Substitutions in a nanobody against a putative transcriptional regulator from Halobacteria

Target sequence: MQTTHANQAGDSTDDPTGVTPESVAVPESISSPRGKLVYLYLATHGSATETELCEGLEMKRITLYSVLGALRDDDIVSREGDSYVAV

Starting nanobody (VHH) sequence: EVQLVESGGGLVQPGGSLRLSCAASGFIFSHHPMSWVRQAPGKGLEWVAVITHDGDYTDYVDSVKGRFTISRDNAKKSLYLQMNSLRAEDTAVYYCARPTADYDSDNPEDWVRGQGTLVTVSS

Structure prediction before any mutation:
């Protein structure tokens, strides 16, 4: 089972932008910069709790919940127990 | 589409109580935090309270702490605000609001909200 957690529809993300997320493709449907940050964190760490996301991204709790709500509505992120994962 | 419909406003004497309700439709209510915001006559919008998607965390503006309680029922897609010990300065139109991920979530003027329900506290 290959699994980078990215759940991407395509091939590898070896992209000439080459800065940080070379192995991770951020879905184009995520228009919000905060949404992109949350997705990238989850895709690179595998999973995270709300607390880990707030601390790792230095994001206010209510802002994070709003971002997670939107990402969950689009099935980009799912909740598994107390953690979130990129789908 | 997304709809938020507030009810329960009215005229009440100082020291009285009111319970506001909000019926939500057109989105997955249980995925989102919800908030109450209010607008006093001639003033801007003021955030009043917030509750997380699961109800485990709530917070309030200092002027209503100890008097107001936000709650939700995800099965009924409903948000509530219990207001006790009401004061004249609580007079406002109260709005049920959903914070948006597309904008700065600290600015309630950008949030989806309903038409509001008027609360008047007057002797």
């Amino acid at each position: 089972m290959q699994t980078t957690h990215a759940n991407q529809a395509g091939d590898s993300t070896d992209d000439p932008t080459g800065v940080t997320p070379e192995s991770v493709a951020v879905p184009e449907s995520i228009s919000s910069p905060r949404g992109k940050l949350v997705y990238l964190y989850l895709a690179t760490h595998g999973s995270a709790t709300e607390t880990e996301l707030c601390e790792g991204l230095e994001m206010k709790r209510i802002t994070l919940y709003s971002v997670l709500g939107a990402l969950r509505d689009d099935d980009i992120v799912s909740r598994e127990g107390d953690s979130y994962v990129a789908v | 589409e997304v709809q938020l419909v507030e009810s329960g406003g009215g005229l009440v004497q100082p020291g009285g109580s009111l319970r506001l309700s909000c019926a939500a439709s057109g989105f997955i209510f249980s995925h989102h935090p919800m908030s109450w915001v209010r607008q006093a006559p001639g003033k801007g919008l003021e955030w009043v309270a917030v509750i997380t998607h699961d109800g485990d965390y709530t917070d309030y503006v200092d002027s209503v702490k100890g008097r107001f309680t936000i709650s939700r029922d995800n099965a009924k897609k409903s948000l509530y605000l219990q207001m006790n010990s009401l004061r004249a300065e609580d007079t406002a139109v109260y709005y049920c609001a959903r914070p948006t991920a597309d904008y700065d979530s600290d600015n309630p003027e950008d949030w989806v909200r309903g038409q509001g329900t008027l609360v008047t506290v007057s002797s």

The site on this putative transcriptional regulator is mainly helical. It runs from Arg61 to Asp73, exposing hydrophobic surface at Ile62 and Tyr65 and small residues at Ser66 and Gly69. Around it lie the target's Arg34 and Glu50 in helices, Lys60 in a loop, and Arg79 and Tyr84 in strands. Numbering is sequential along each chain and follows no antibody scheme.

In the starting binder, CDR1 residues Ile28, His31 and His32 gather around target Asp73, while Pro33 rests on target Tyr65 and Ser66. CDR2 meets target Ile62, Tyr65 and Arg79, and CDR3 reaches target Ser32, Lys60 and Val67. All structures and binding effects described here are computed predictions, not measurements. Each step modifies the best design so far, called the reference, and is compared with it.

Step 1. Changing binder histidine 32 to leucine makes predicted binding far weaker. In the reference, this CDR1 histidine lies against target Gly69 and hydrogen-bonds to target Asp73. The variant has no reliable bound pose, plausibly because a leucine side chain cannot supply that bond. His32 stays.

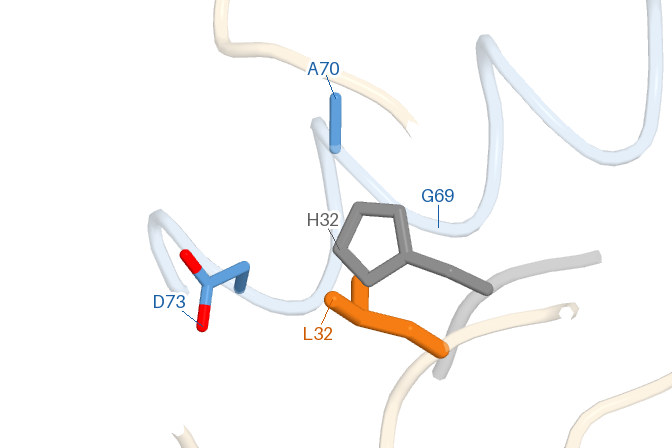
Binder histidine 32 to leucine, with the old side chain gray, the new one orange, and target Gly69, Ala70 and Asp73 blue. Here and below, any dashes link polar atoms that lie close in one sampled model; a bond that most other predictions lack is treated as absent in the text.

Step 2. The CDR2 substitution of threonine 52 to serine is predicted to strengthen binding greatly. Both residues sit against target Tyr65, but the surroundings change: binder Tyr57 replaces His53 on that ring, and binder Pro99 and Ala101 gain contact with target Ile62 and Ser66, respectively. Removing a methyl group may let the loops settle more closely onto the helix. This design becomes the reference.

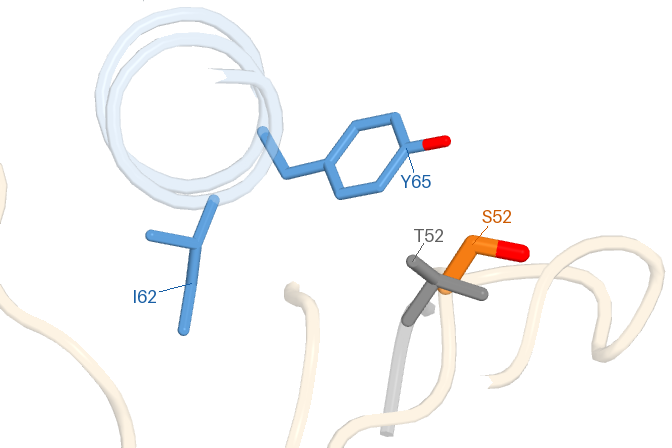
Binder threonine 52 to serine, with target Ile62 and Tyr65.

Step 3. Changing aspartate 54 to methionine in CDR2 lowers predicted affinity. The aspartate forms a salt bridge with target Arg79, which methionine only grazes, so lost charge pairing is the likely cause. Binder Ala101 also leaves target Ser66, and a new backbone hydrogen bond between binder Asp102 and target Arg34 does not appear to compensate. Asp54 is retained.

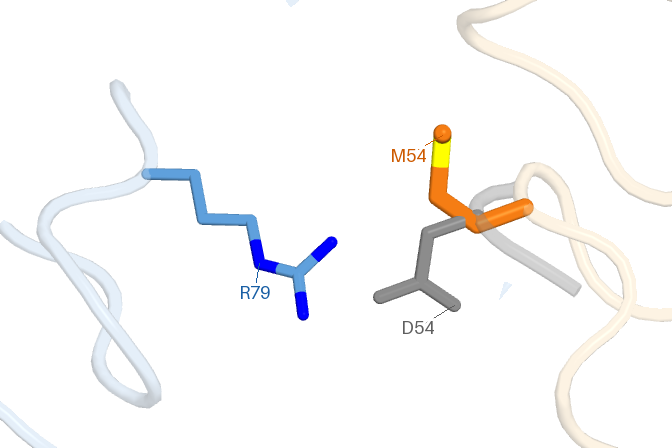
Binder aspartate 54 to methionine, with target Arg79.

Step 4. Together, proline 33 to alanine in CDR1 and threonine 100 to aspartate in CDR3 are expected to help. Binder Ala33 keeps proline's contact with target Tyr65 but not Ser66, which binder position 100 only brushes before and after. Binder Ala101 gains a backbone hydrogen bond to that serine, which may explain the improvement, although neither substitution can be credited separately. Both enter the reference.

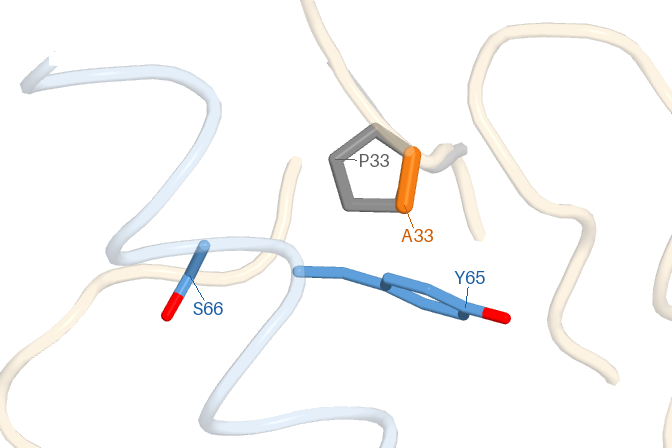
Binder proline 33 to alanine, with target Tyr65 and Ser66.

Step 5. Aspartate 56 to glycine in CDR2, paired with serine 105 to glutamate in CDR3, leaves predicted binding about the same. Binder position 56 has no persistent contact in either form. Position 105 trades packing against target Ile62 for a glancing approach to target Lys60, without forming a salt bridge. Neither substitution is kept.

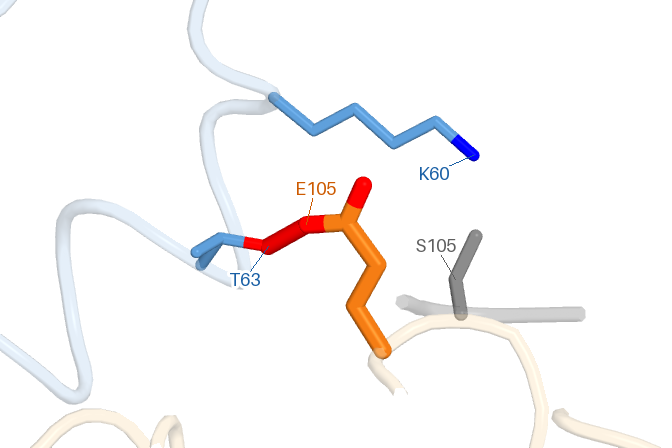
Binder serine 105 to glutamate, with target Lys60 and Thr63 and the old binder overlaid on the new pose.

Step 6. With isoleucine 28 to valine and histidine 31 to asparagine, both in CDR1, predicted binding is weaker. Binder position 28 remains at the fringe of target Asp73, and Asn31 preserves histidine's packing against target Arg72 and hydrogen bond to Asp73. These local contacts do not explain the decline, though the backbone bond between binder Ala101 and target Ser66 disappears. The reference stands.

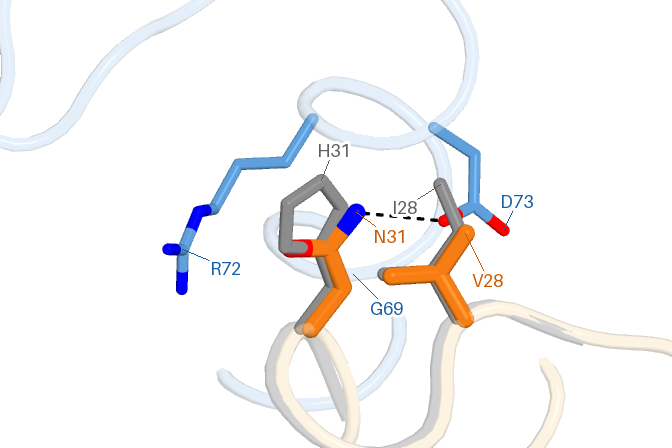
Binder histidine 31 to asparagine and isoleucine 28 to valine, with target Gly69, Arg72 and Asp73.

Step 7. Serine 52 to proline in CDR2 and aspartate 102 to arginine in CDR3 give much lower predicted affinity. Binder Pro52 still meets target Tyr65, but binder Tyr57 loses that ring and Ala101 loses its bond to target Ser66. Binder Arg102 lacks aspartate's faint contact with target Ser32. Proline may distort CDR2, or the charge reversal may disturb CDR3; both are discarded.

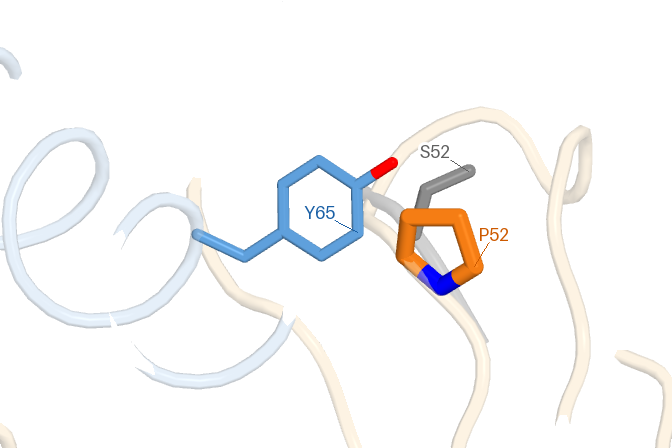
Binder serine 52 to proline, with target Tyr65.

Step 8. Changing proline 108 to valine in CDR3 has little effect on predicted affinity. Neither residue engages the target consistently, which suggests that this part of the loop can do without proline's rigidity. The reference keeps Pro108.

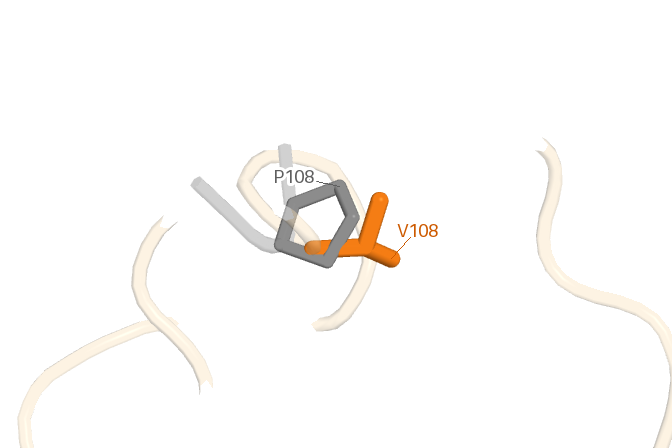
Binder proline 108 to valine, with no target residue near enough to draw.

Step 9. Substitution of tyrosine 57 to histidine in CDR2 is expected to hurt. Tyrosine lies against target Arg61 and Tyr65, whereas histidine only skims target Glu50 and Tyr65. The smaller, more polar ring probably covers this surface less well, and Tyr57 stays.

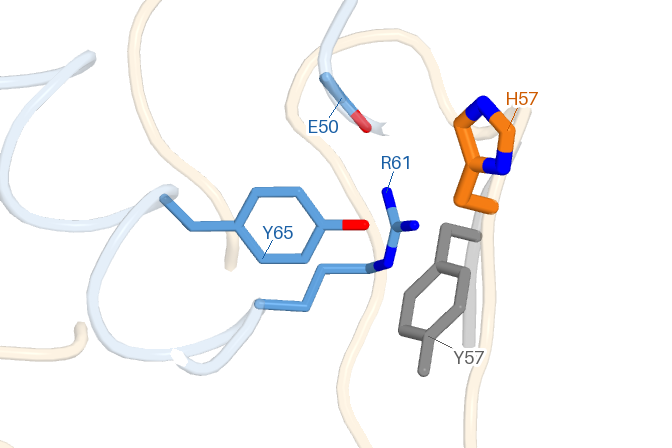
Binder tyrosine 57 to histidine, with target Glu50, Arg61 and Tyr65.

Step 10. Combining isoleucine 28 to threonine in CDR1 with tyrosine 57 to histidine in CDR2 is predicted to weaken binding. Binder position 28 stays marginal to target Asp73, while His57 makes only light contact with target Arg61 and Tyr65. Given step 9, the histidine alone could account for the result. The pair is dropped.

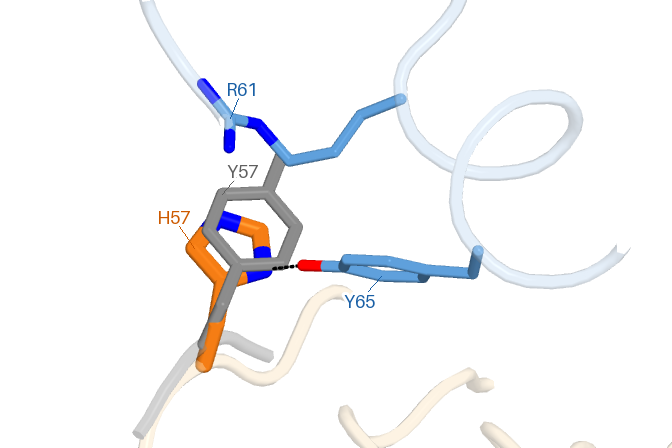
Binder tyrosine 57 to histidine, with target Arg61 and Tyr65.

Step 11. After histidine 32 to phenylalanine in CDR1 and tyrosine 103 to aspartate in CDR3, predicted binding is far weaker. The binder cannot be placed with confidence. In the reference, Tyr103 only brushes target Arg34, so the lost bond from binder His32 to target Asp73 is the likelier cause: phenylalanine offers a ring but no hydrogen-bonding group. The effects are not separated, and neither substitution is kept.

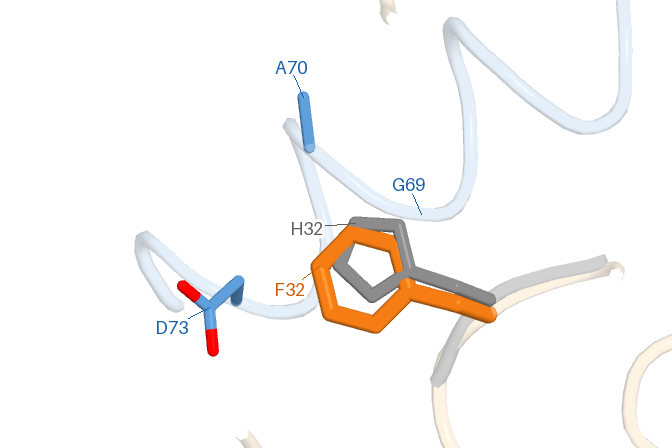
Binder histidine 32 to phenylalanine, with target Gly69, Ala70 and Asp73.

Step 12. Valine 50 to isoleucine in CDR2 and alanine 101 to glycine in CDR3 leave predicted affinity essentially unchanged. The larger binder Ile50 reaches target Tyr65 as well as Ile62, while Gly101 gives up the backbone bond to target Ser66 and close packing against Ser66 and Val67. Binder Pro99 shifts from target Ile62 to Ser66, and binder Asp104 gains a salt bridge with target Arg34. Gains and losses may cancel; the reference stands.

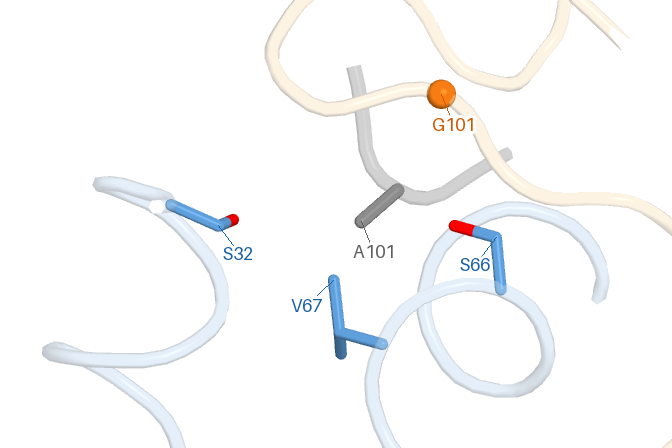
Binder alanine 101 to glycine, with target Ser32, Ser66 and Val67.

Step 13. Histidine 32 to leucine in CDR1, now with tyrosine 57 to tryptophan in CDR2, is expected to hurt severely. The original residues cover target Gly69 and Asp73, and target Arg61 and Tyr65, respectively, but the variant has no dependable pose. Leu32 alone behaves this way in step 1, so little can be learned about tryptophan. Both are discarded.

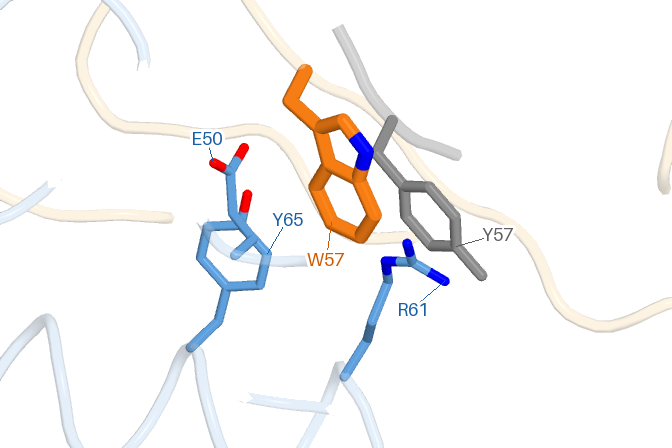
Binder tyrosine 57 to tryptophan, with target Glu50, Arg61 and Tyr65.

Step 14. With histidine 53 to glycine in CDR2, predicted binding is about level with the reference. Histidine's packing and hydrogen bond with target Arg79 vanish, and binder Asp56 comes near the like-charged target Asp82. The contacts do not explain this tolerance, although binder Asp54 may be enough to engage the arginine. His53 is retained.

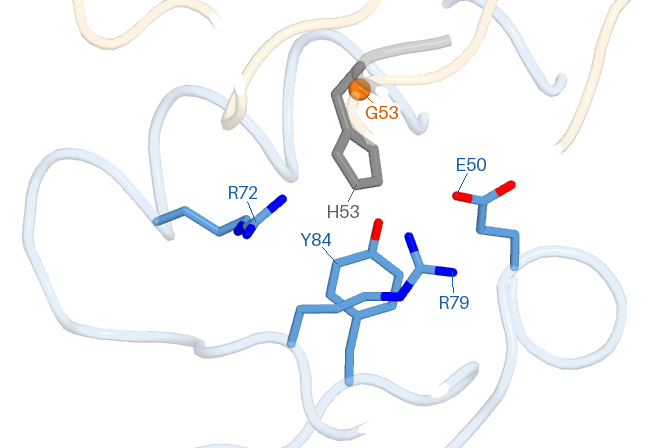
Binder histidine 53 to glycine, with target Glu50, Arg72, Arg79 and Tyr84.

Step 15. Histidine 32 to aspartate in CDR1 and histidine 53 to tyrosine in CDR2 are predicted to weaken binding sharply. The histidines hydrogen-bond to target Asp73 and Arg79, respectively; the variant yields no trustworthy complex. Binder Asp32 would put a negative charge beside target Asp73, a probable source of repulsion, though the bulkier Tyr53 may contribute. Neither is carried forward.

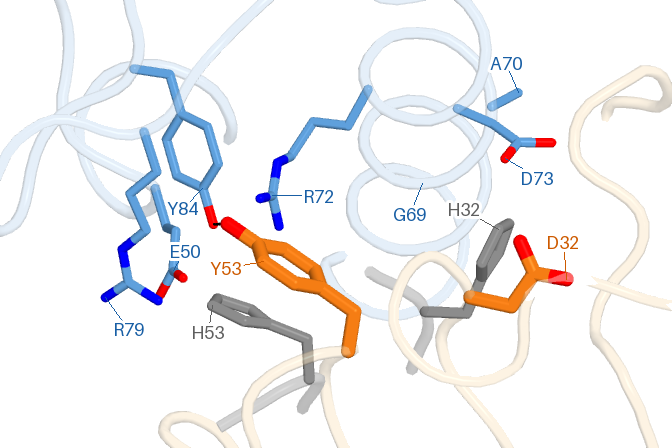
Binder histidine 53 to tyrosine and histidine 32 to aspartate, with target residues including Gly69, Arg72, Asp73 and Arg79.

Step 16. The CDR3 substitutions aspartate 100 to serine and serine 105 to tyrosine lower predicted affinity. Binder position 100 still only grazes target Ser66. Binder Tyr105 loses serine's packing against target Ile62 and just reaches Thr63, suggesting a poor fit for the large ring, although removal of Asp100 may also matter. The reference is unchanged.

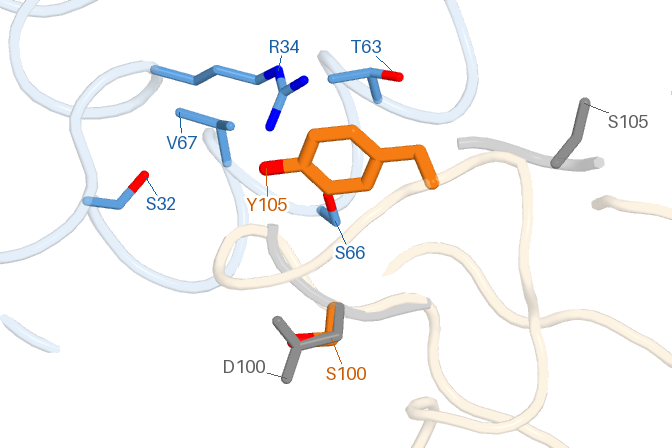
Binder serine 105 to tyrosine and aspartate 100 to serine, with target Ser32, Arg34, Thr63, Ser66 and Val67 and the old binder overlaid on the new pose.

Step 17. For serine 105 to glutamate with aspartate 110 to glycine, both in CDR3, predicted binding is stronger. Binder Glu105 rests against target Ile62 as serine does, and position 110 has no lasting contact in either form, so the contacts leave the gain unexplained. The neutral result for Glu105 with a different partner in step 5 hints that Gly110 matters, perhaps through loop shape, but does not isolate it. Both enter the reference.

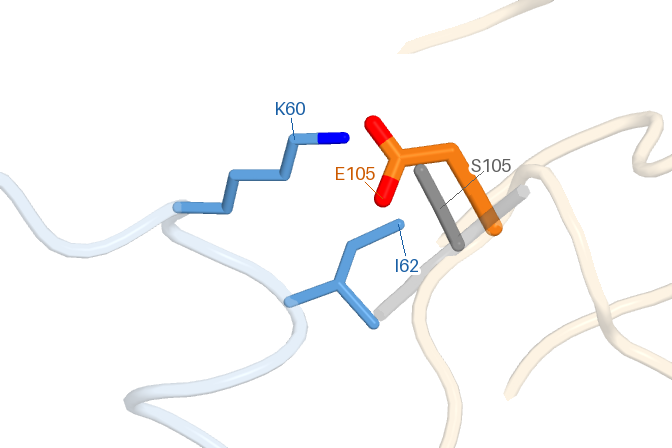
Binder serine 105 to glutamate, with target Lys60 and Ile62.

Step 18. Isoleucine 28 to methionine in CDR1 and tryptophan 111 to leucine in CDR3 make predicted affinity far lower. Binder position 28 remains peripheral to target Asp73, but Leu111 loses tryptophan's contact with target Ile62. The binder's framework Trp47 also leaves Ile62, and Ala101 loses its backbone bonds to target Arg34 and Ser66. The large Trp111 ring probably supports both this hydrophobic cluster and CDR3, though it is not tested alone. Neither substitution is kept.

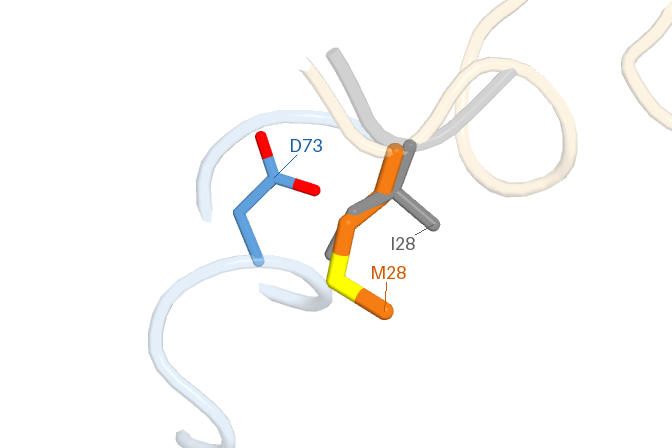
Binder isoleucine 28 to methionine, with target Asp73.

The best design is the reference from step 17. It carries threonine 52 to serine, proline 33 to alanine, threonine 100 to aspartate, serine 105 to glutamate and aspartate 110 to glycine. Its predicted binding is far stronger than that of the starting design, and its interface is modelled with confidence.

Final sequence: EVQLVESGGGLVQPGGSLRLSCAASGFIFSHHAMSWVRQAPGKGLEWVAVISHDGDYTDYVDSVKGRFTISRDNAKKSLYLQMNSLRAEDTAVYYCARPDADYDEDNPEGWVRGQGTLVTVSS

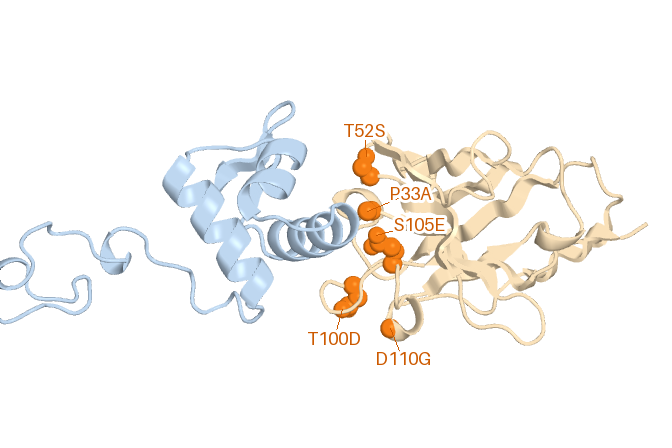
The final complex, with the target pale blue, the binder pale orange, and side chains that differ from the start as orange spheres.

Against this target, the predictions favor a binder that hydrogen-bonds to Asp73 and packs closely around Ile62 and Tyr65. Binder His31 and His32 supply the bonds to the aspartate. Around target Tyr65, the preferred arrangement is a small serine at binder position 52, the one substitution predicted to help on its own, with tyrosine at 57. Target Ile62 is covered by the hydrophobic binder residues Trp47, Val50, Pro99 and Trp111, together with Glu105.

At the basic edges of the site, the favored design places acidic side chains: binder Asp54 pairs with target Arg79, and binder Asp104 and Asp106 with target Lys60, although these last two binder positions are never varied. The backbone of binder Ala101 bonds to target Arg34 and Ser66. Binder positions 53 and 108 tolerate glycine and valine, respectively.

The predictions argue most consistently against replacing binder His32, since every variant with a nonpolar or acidic residue there lacks a reliable pose. They also disfavor methionine in place of the charge at 54 and the smaller histidine ring at 57. On the less direct evidence of paired substitutions, they disfavor proline at 52, tyrosine at 105 and leucine in place of Trp111.